User: Here is the target, the DNA mimic protein DMP19 C-terminal domain-containing protein from Sphingopyxis: MVEGRIETFIVSPSEANEPEHQSLCLWIGCYVDYALGESQGGYKTEELPPYAGHFYDLWTYHGEYKNGGHAQYAGNIPDPAAWARASQLLDHMGLFQYQQLLDDFIAFATLNEDMIEELTRSGQELEAIRSFYPFDDRFDALEKESGALHSHLHDWLLQQPWLTVDPALEPLTFNRLKQRVPPHPEQAKRYAANIRRRTAEMHGETIASFLRLRERFGRWGSR

And here is the starting design, a 93-residue minibinder: RRFSLDSFDLSFLFFQLFRLLNRNEDVFGIPVSDKALDLLSEVYRSFTSASGGDFDERVEKYMERFDGLENDLSVRIIKAFVRIIQRVRRRRR

Co-folded model of the target and the binder:
């Protein structure tokens, strides 16, 4: 075990053999999220297994799409770096038609930053939402033609040398996952530094920026 | 697109909830309690079980298990999240 790195993630046969190909993606996504969390693992992306961070971003794309289409993805994840990492993993996996679709979305979203900002703020602009429907139609067609993206992700995860399926392990729980991600040796130092940065950023924010953050949380928690 | 609470959609929603709890710890410094994580795990497993039962009835059953735990911030967040799932599901019917 190299100190300050996560070289493996461990799952049970329950996750690896789940027939709908949902459980493995969930638990690896949770592993990565917990490892990267400033209060949790405190790891950096490059301190995780190869492409684990890219998987997190591509899994997020898939889930946002399934729950609310590309408009929801654009509004909830207005993060071009995350979009690019999702595209990079699609390329690495050889899923070029999915990659082309995502790249076309990225080009469209980049040209329409004001619309993305509005979707992030309100999430209720029907005309903006409808402008993404062609991407949604293409995604649905690709699933029929080349298989569900989440199944490709499940299969890809099983091929990773850093994924261990432990036949003696009981099905994962959120507590067991927490216990399996030791904090980075510098986690407390990194967290303290990040709190100082976050405090400075909040003091530098305008009243409008604070209201946008509050509205975003309200949108998620209301209707 | 129709919202569905089948095993895929539910898995991603529980991923989002786990992420939300972790981000609240990052921002507010309040740890997610082990009891809250145990309840989250049990709710996830129960909701991903292939049951033909009424979703709303299952929700009320689990909300009863949270009674008396309102002092735990993570429990309050989990209860709010479960109510959001219920509302989203009702709007799609």
């Amino acid at each position: 075990m190299v100190e300050g790195r996560i070289e493996t993630f461990i799952v049970s046969p329950s996750e690896a053999n789940e027939p709908e190909h949902q459980s493995l993606c969930l638990w690896i996504g949770c592993y990565v999220d917990y490892a990267l969390g400033e209060s949790q693992g405190g790891y950096k992306t490059e301190e995780l297994p190869p492409y684990a961070g890219h998987f997190y971003d591509l899994w997020t794309y898939h889930g946002e799409y399934k729950n609310g289409g590309h408009a929801q993805y654009a509004g909830n994840i207005p993060d071009p770096a995350a979009w690019a990492r999702a595209s990079q993993l699609l390329d690495h996996m050889g899923l070029f038609q999915y990659q082309q679709l995502l790249d076309d979305f990225i080009a469209f979203a980049t040209l329409n930053e004001d619309m993305i900002e509005e979707l992030t703020r309100s999430g209720q602009e029907l005309e903006a939402i409808r402008s993404f429907y062609p991407f949604d139609d293409r995604f649905d067609a690709l699933e029929k033609e080349s298989g569900a993206l989440h199944s490709h992700l499940h299969d890809w995860l099983l091929q990773q040398p850093w994924l261990t399926v432990d036949p003696a392990l009981e099905p994962l729980t959120f507590n067991r996952l927490k216990q399996r991600v030791p904090p980075h040796p510098e986690q407390a130092k990194r967290y303290a530094a990040n709190i100082r940065r976050r405090t400075a950023e909040m003091h530098g924010e305008t009243i409008a920026s604070f209201l946008r953050l509050r509205e975003r949380f309200g949108r998620w928690g209301s209707r | 697109r129709r919202f569905s609470l089948d095993s895929f959609d539910l898995s991603f929603l529980f991923f989002q909830l786990f992420r939300l709890l972790n981000r609240n710890e990052d921002v507010f410094g309040i740890p997610v309690s082990d009891k809250a994580l145990d309840l989250l795990s049990e709710v996830y497993r129960s909701f991903t079980s292939a049951s033909g039962g009424d979703f709303d009835e299952r929700v009320e059953k689990y909300m009863e298990r949270f009674d008396g735990l309102e002092n735990d911030l993570s429990v309050r967040i989990i209860k709010a999240f479960v109510r959001i799932i219920q509302r989203v599901r009702r709007r799609r019917r």

How does it sit?

Model: All structures and binding changes here are computed, and none is confirmed by measurement. The binder's first helix supplies most of the contact. Its F12 lies against target W59, T60, G63 and E64, its F15 against G29, C30, Y56 and W59, and its F18 against C30, Y34, F174 and L177. Further along, binder R23 forms a salt bridge with target D33, and binder D26 hydrogen-bonds to S39 and Q40. The second helix meets target T173 to K178, as well as L26 and W27.

User: Is F12W/Y44W a favourable change for binding?

Model: No, it is predicted to be unfavourable. In the first helix, W12 keeps target T60, G63 and E64 but loses W59, and binder Q16 loses its hydrogen bond to E64. In the second, W44 adds target S23 to L26 and W27. The larger ring may fit poorly at position 12, though either edit could be responsible.

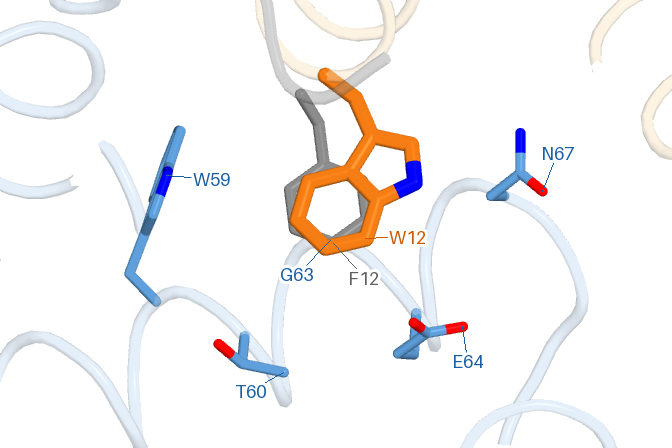
F12W beside target W59, T60, G63, E64 and N67, with the old side chain gray, the new one orange and target residues blue. These views use one predicted model apiece and draw its polar contacts as dashes; only those that persist from model to model count as bonds in the text.

User: What verdict would you give R1Q?

Model: Neutral; predicted binding is flat. R1, in the binder's opening loop, hydrogen-bonds to target Y65 and pairs with D140, but sits near the similarly charged K66. Q1 makes no lasting contact, which suggests those interactions add little overall.

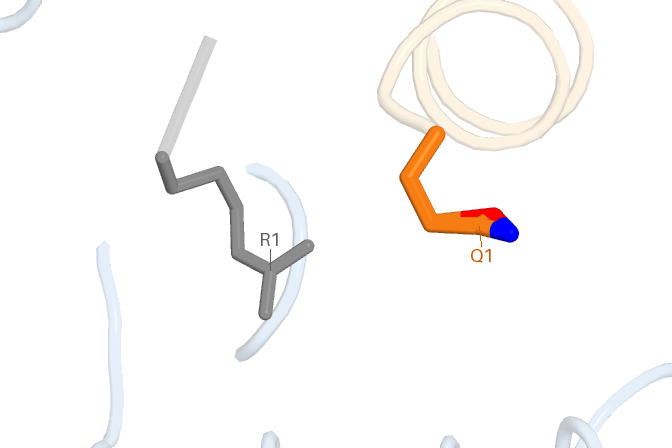
R1Q, with the old binder overlaid on the new pose and no target residue near enough to draw.

User: How does N22Q affect recognition of the target?

Model: Recognition looks essentially the same in the prediction. The longer amide in the first helix still rests on target Y34 and Q40. A backbone hydrogen bond to Q40 disappears, as does binder F18's contact with L177, at no evident cost.

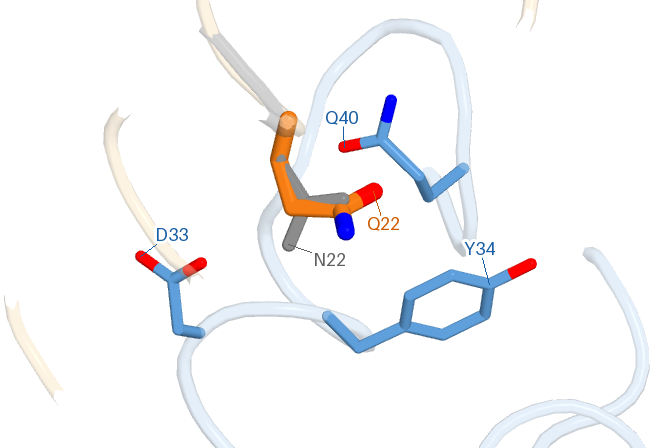
N22Q with target D33, Y34 and Q40.

User: Does L13F impair binding?

Model: No, binding is predicted to stay intact. L13, in the first helix, only grazes target N67. F13 reaches L213 and F217, while binder L20 and F81 meet F210. The added hydrophobic contact brings no clear gain.

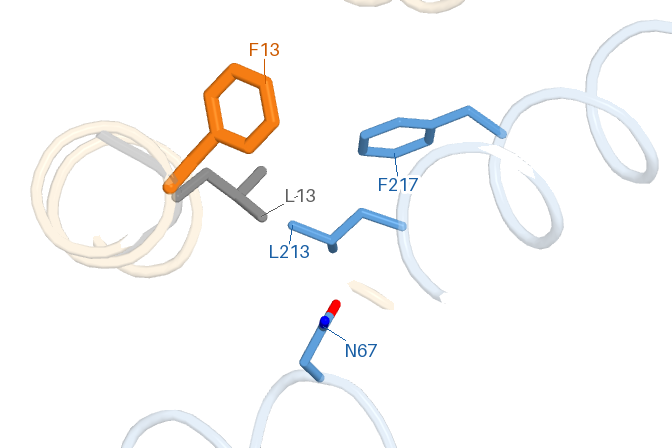
L13F with target N67, L213 and F217.

User: Does R1Q/D34E weaken or strengthen the association?

Model: Neither, as modelled. Q1 again lets go of the target. In the second helix, E34 keeps the backbone hydrogen bond to target N175 but loses the salt bridge with K178. Binder R19 gains one with target D33, which might compensate.

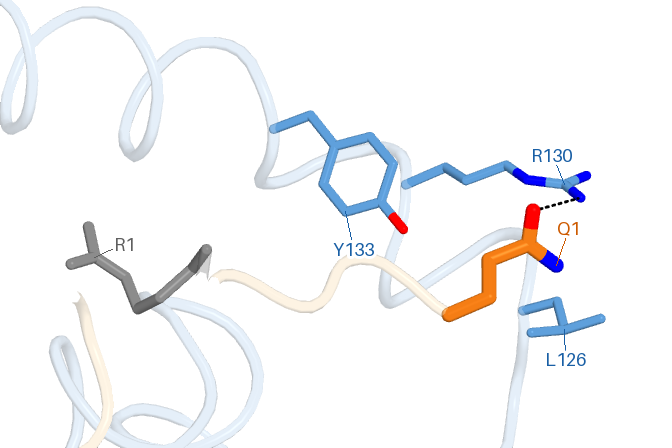
R1Q with target L126, R130 and Y133, the old binder overlaid on the new pose.

User: True or false: D34S binds less tightly than the baseline.

Model: False; predicted binding is roughly equal. Serine keeps the backbone bond to target N175 and trades the K178 salt bridge for a side-chain hydrogen bond to N175. With both replacements tolerated, that salt bridge seems dispensable.

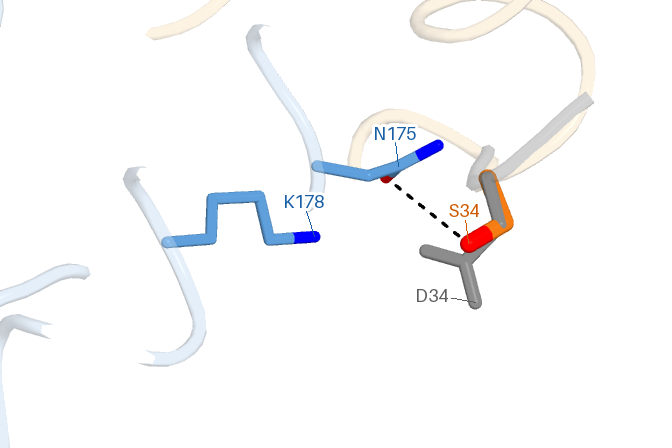
D34S with target N175 and K178.

User: Is L13H favourable?

Model: It is predicted to be neutral. Histidine turns leucine's glancing contact with target N67 into a hydrogen bond, while binder D26 loses its bond to Q40. Position 13 appears to accept polar and nonpolar rings without rewarding either.

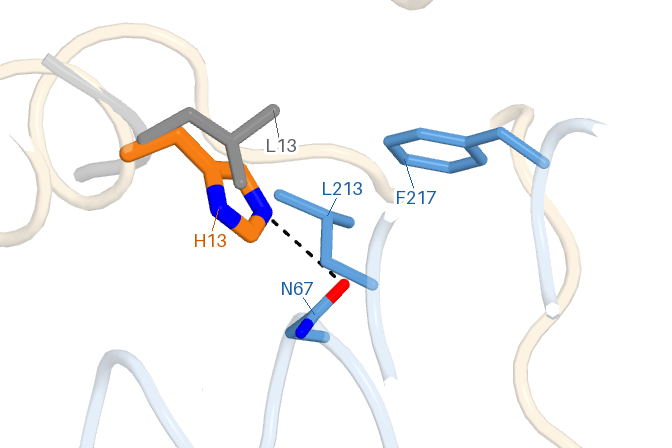
L13H with target N67, L213 and F217.

User: What is your verdict on S41T/A80E?

Model: Favourable; predicted binding goes up, and this design becomes the baseline. In the second helix, T41 keeps serine's contact with target T173 and its hydrogen bond to the F174 backbone. Nearby, binder R45 gains a bond to the L172 backbone. Position 80, in the fourth helix, has no stable contact before or after. Threonine's methyl group may steady this patch, but the two edits cannot be separated.

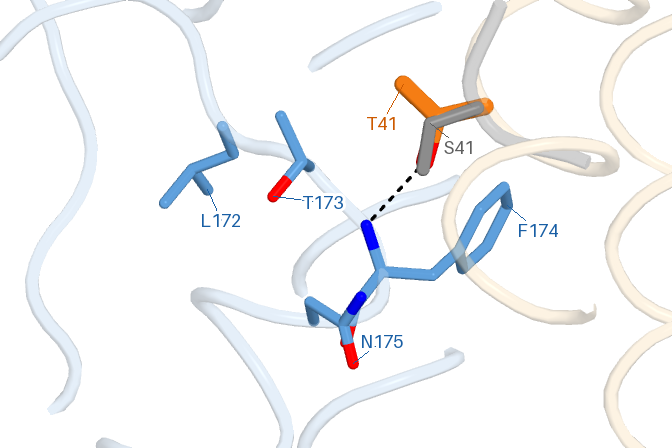
S41T with target L172, T173, F174 and N175.

User: What does T41F/R45V do to recognition?

Model: Recognition is predicted to suffer badly. F41 leaves target T173 and F174 for W27, and V45 gives up arginine's hydrogen bonds to the P171 and L172 backbone. Binder F12 also loses target W59. Neither new side chain can hydrogen-bond, which probably detaches the second helix from this loop.

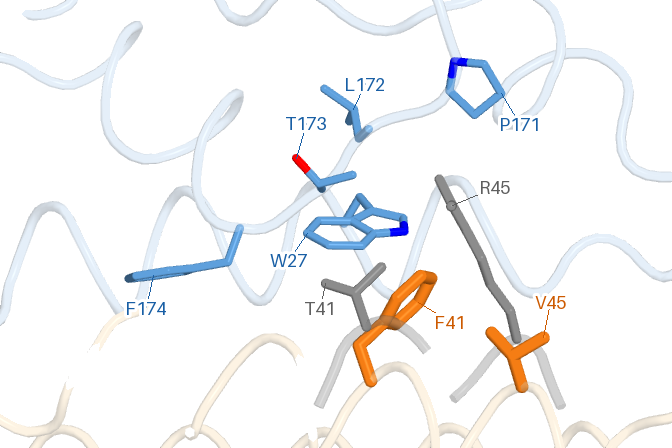
T41F/R45V with target W27, P171, L172, T173 and F174.

User: Does Y44T/R92K impair binding?

Model: No, it is expected to leave binding intact. T44 gives up tyrosine's contacts with target L26 and W27 and touches F174 instead. Position 92, at the end of the fourth helix, stays free of the target. A ring at 44 therefore seems optional.

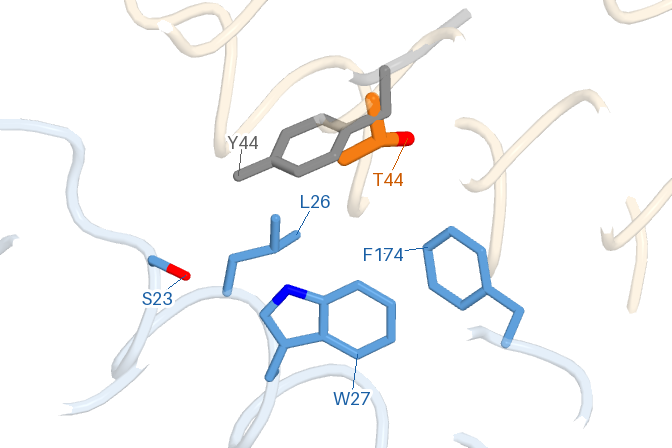
Y44T with target S23, L26, W27 and F174.

User: Does S11D weaken or strengthen the association?

Model: It strengthens it in the prediction, and joins S41T/A80E in the baseline. S11, early in the first helix, only brushes target Q22, L26 and W59, whereas D11 settles against Q22 and L26. Binder N24 gains a hydrogen bond to target T206, and binder I84 and R91 reach R214 and G221. Aspartate forms no salt bridge, so the benefit may come from closer fit, or from a negative charge stabilising the start of the helix.

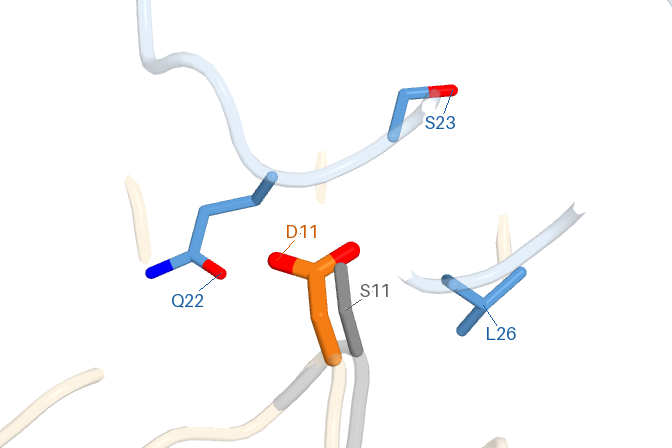
S11D with target Q22, S23 and L26.

User: True or false: F12Y/D26E binds less tightly than the baseline.

Model: True, it is predicted to bind far less tightly. Y12 gains a hydrogen bond to target E64 but loses W59. At the helix's other end, E26 bonds to the backbone of target E38 and S39, abandoning the S39 and Q40 side chains. Binder R23 also loses Q40, and N24 loses T206. Both the added hydroxyl and the longer acid could disturb the fit.

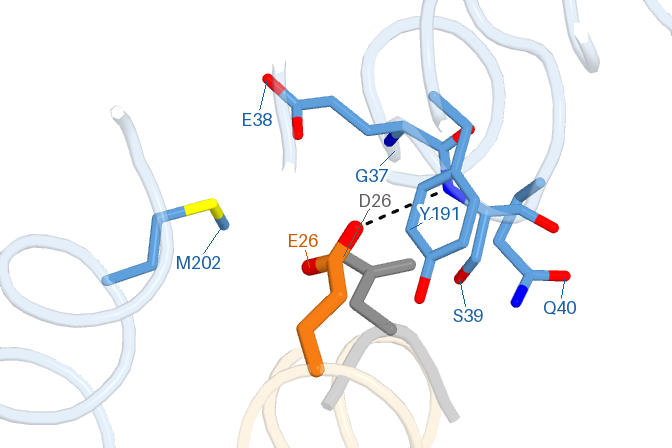
D26E with target G37, E38, S39, Q40, Y191 and M202.

User: Is D9I/F12Y a favourable change?

Model: No, it is predicted to be strongly unfavourable. In the opening loop, I9 loses the backbone hydrogen bond to target N67. Y12 again bonds to E64, now losing both W59 and T60. Every replacement of F12 loses W59 and appears in a poorer design, suggesting phenylalanine fits best, although none is tested alone.

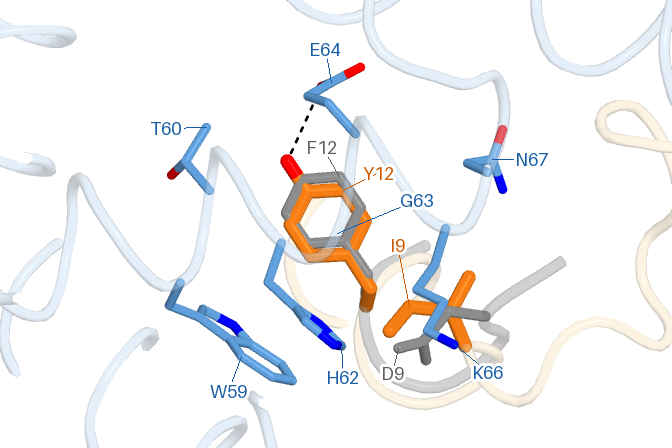
D9I/F12Y with target W59, T60, H62, G63, E64, K66 and N67.

User: What verdict would you give F28Y?

Model: Unfavourable; predicted binding goes down. F28, in the first helix, lightly touches target T206, while Y28 holds no contact. Binder N24 loses its bond to T206 and binder F81 loses L213. The hydroxyl may shift the surrounding packing, but the contacts give no clear cause.

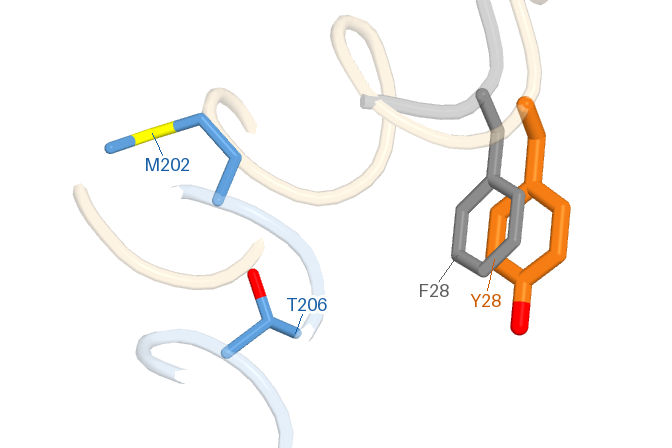
F28Y with target M202 and T206.

User: How does V88I/R92I affect recognition?

Model: Predicted recognition is essentially unchanged. In the fourth helix, I88 loses valine's contact with target F217, and position 92 still has no partner. Binder F8 gains target H62 and K66, perhaps offsetting losses elsewhere. These include the N24 bond to T206, so that bond alone is unlikely to explain the F28Y result.

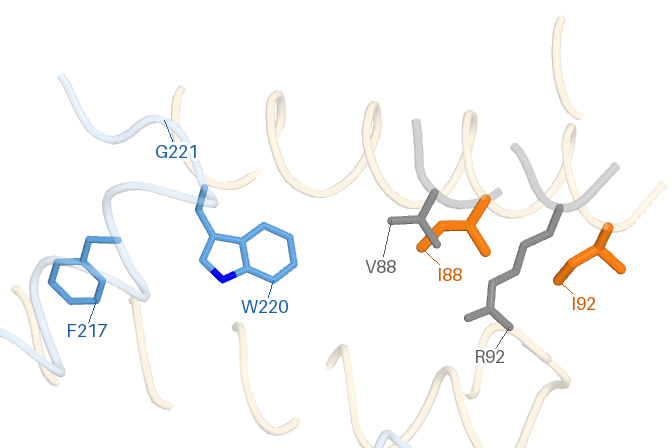
V88I/R92I with target F217, W220 and G221.

User: Which design is best overall?

Model: The one carrying S11D/S41T/A80E: RRFSLDSFDLDFLFFQLFRLLNRNEDVFGIPVSDKALDLLTEVYRSFTSASGGDFDERVEKYMERFDGLENDLSVRIIKEFVRIIQRVRRRRR

It is predicted to bind far better than the start, with a confidently modelled interface. The fourth helix now lies along the target too, with binder E80 against F210, and F81, I84 and V88 around F217.

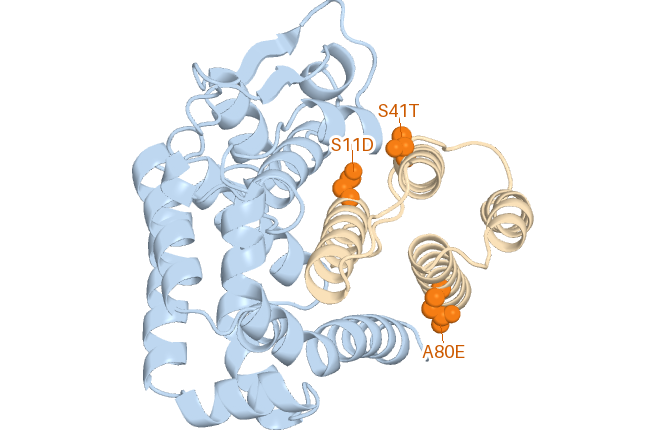
The final complex, with the target pale blue, the binder pale orange and the changed side chains as orange spheres.

User: What does this target want from a binder?

Model: The predictions favour a first helix with phenylalanine at 12, against target W59 to E64, and aspartate at 11, beside Q22 and L26. Binder F15 and F18 extend the aromatic face, though neither is varied. Beyond them, R23 and D26 supply polar partners for target D33, S39 and Q40. In the second helix, the predictions favour a small hydroxyl side chain at 41 and arginine at 45, bonding to the backbone of target P171, L172 and F174. The best design combines T41 with E80.

Binder positions 1, 13, 22, 34, 44, 88 and 92 tolerate some change without predicted gain. The predictions argue against larger rings at 12, tyrosine at 28, and hydrophobic replacements at 41 and 45 together. D9I and D26E also warrant caution, although each appears only alongside F12Y.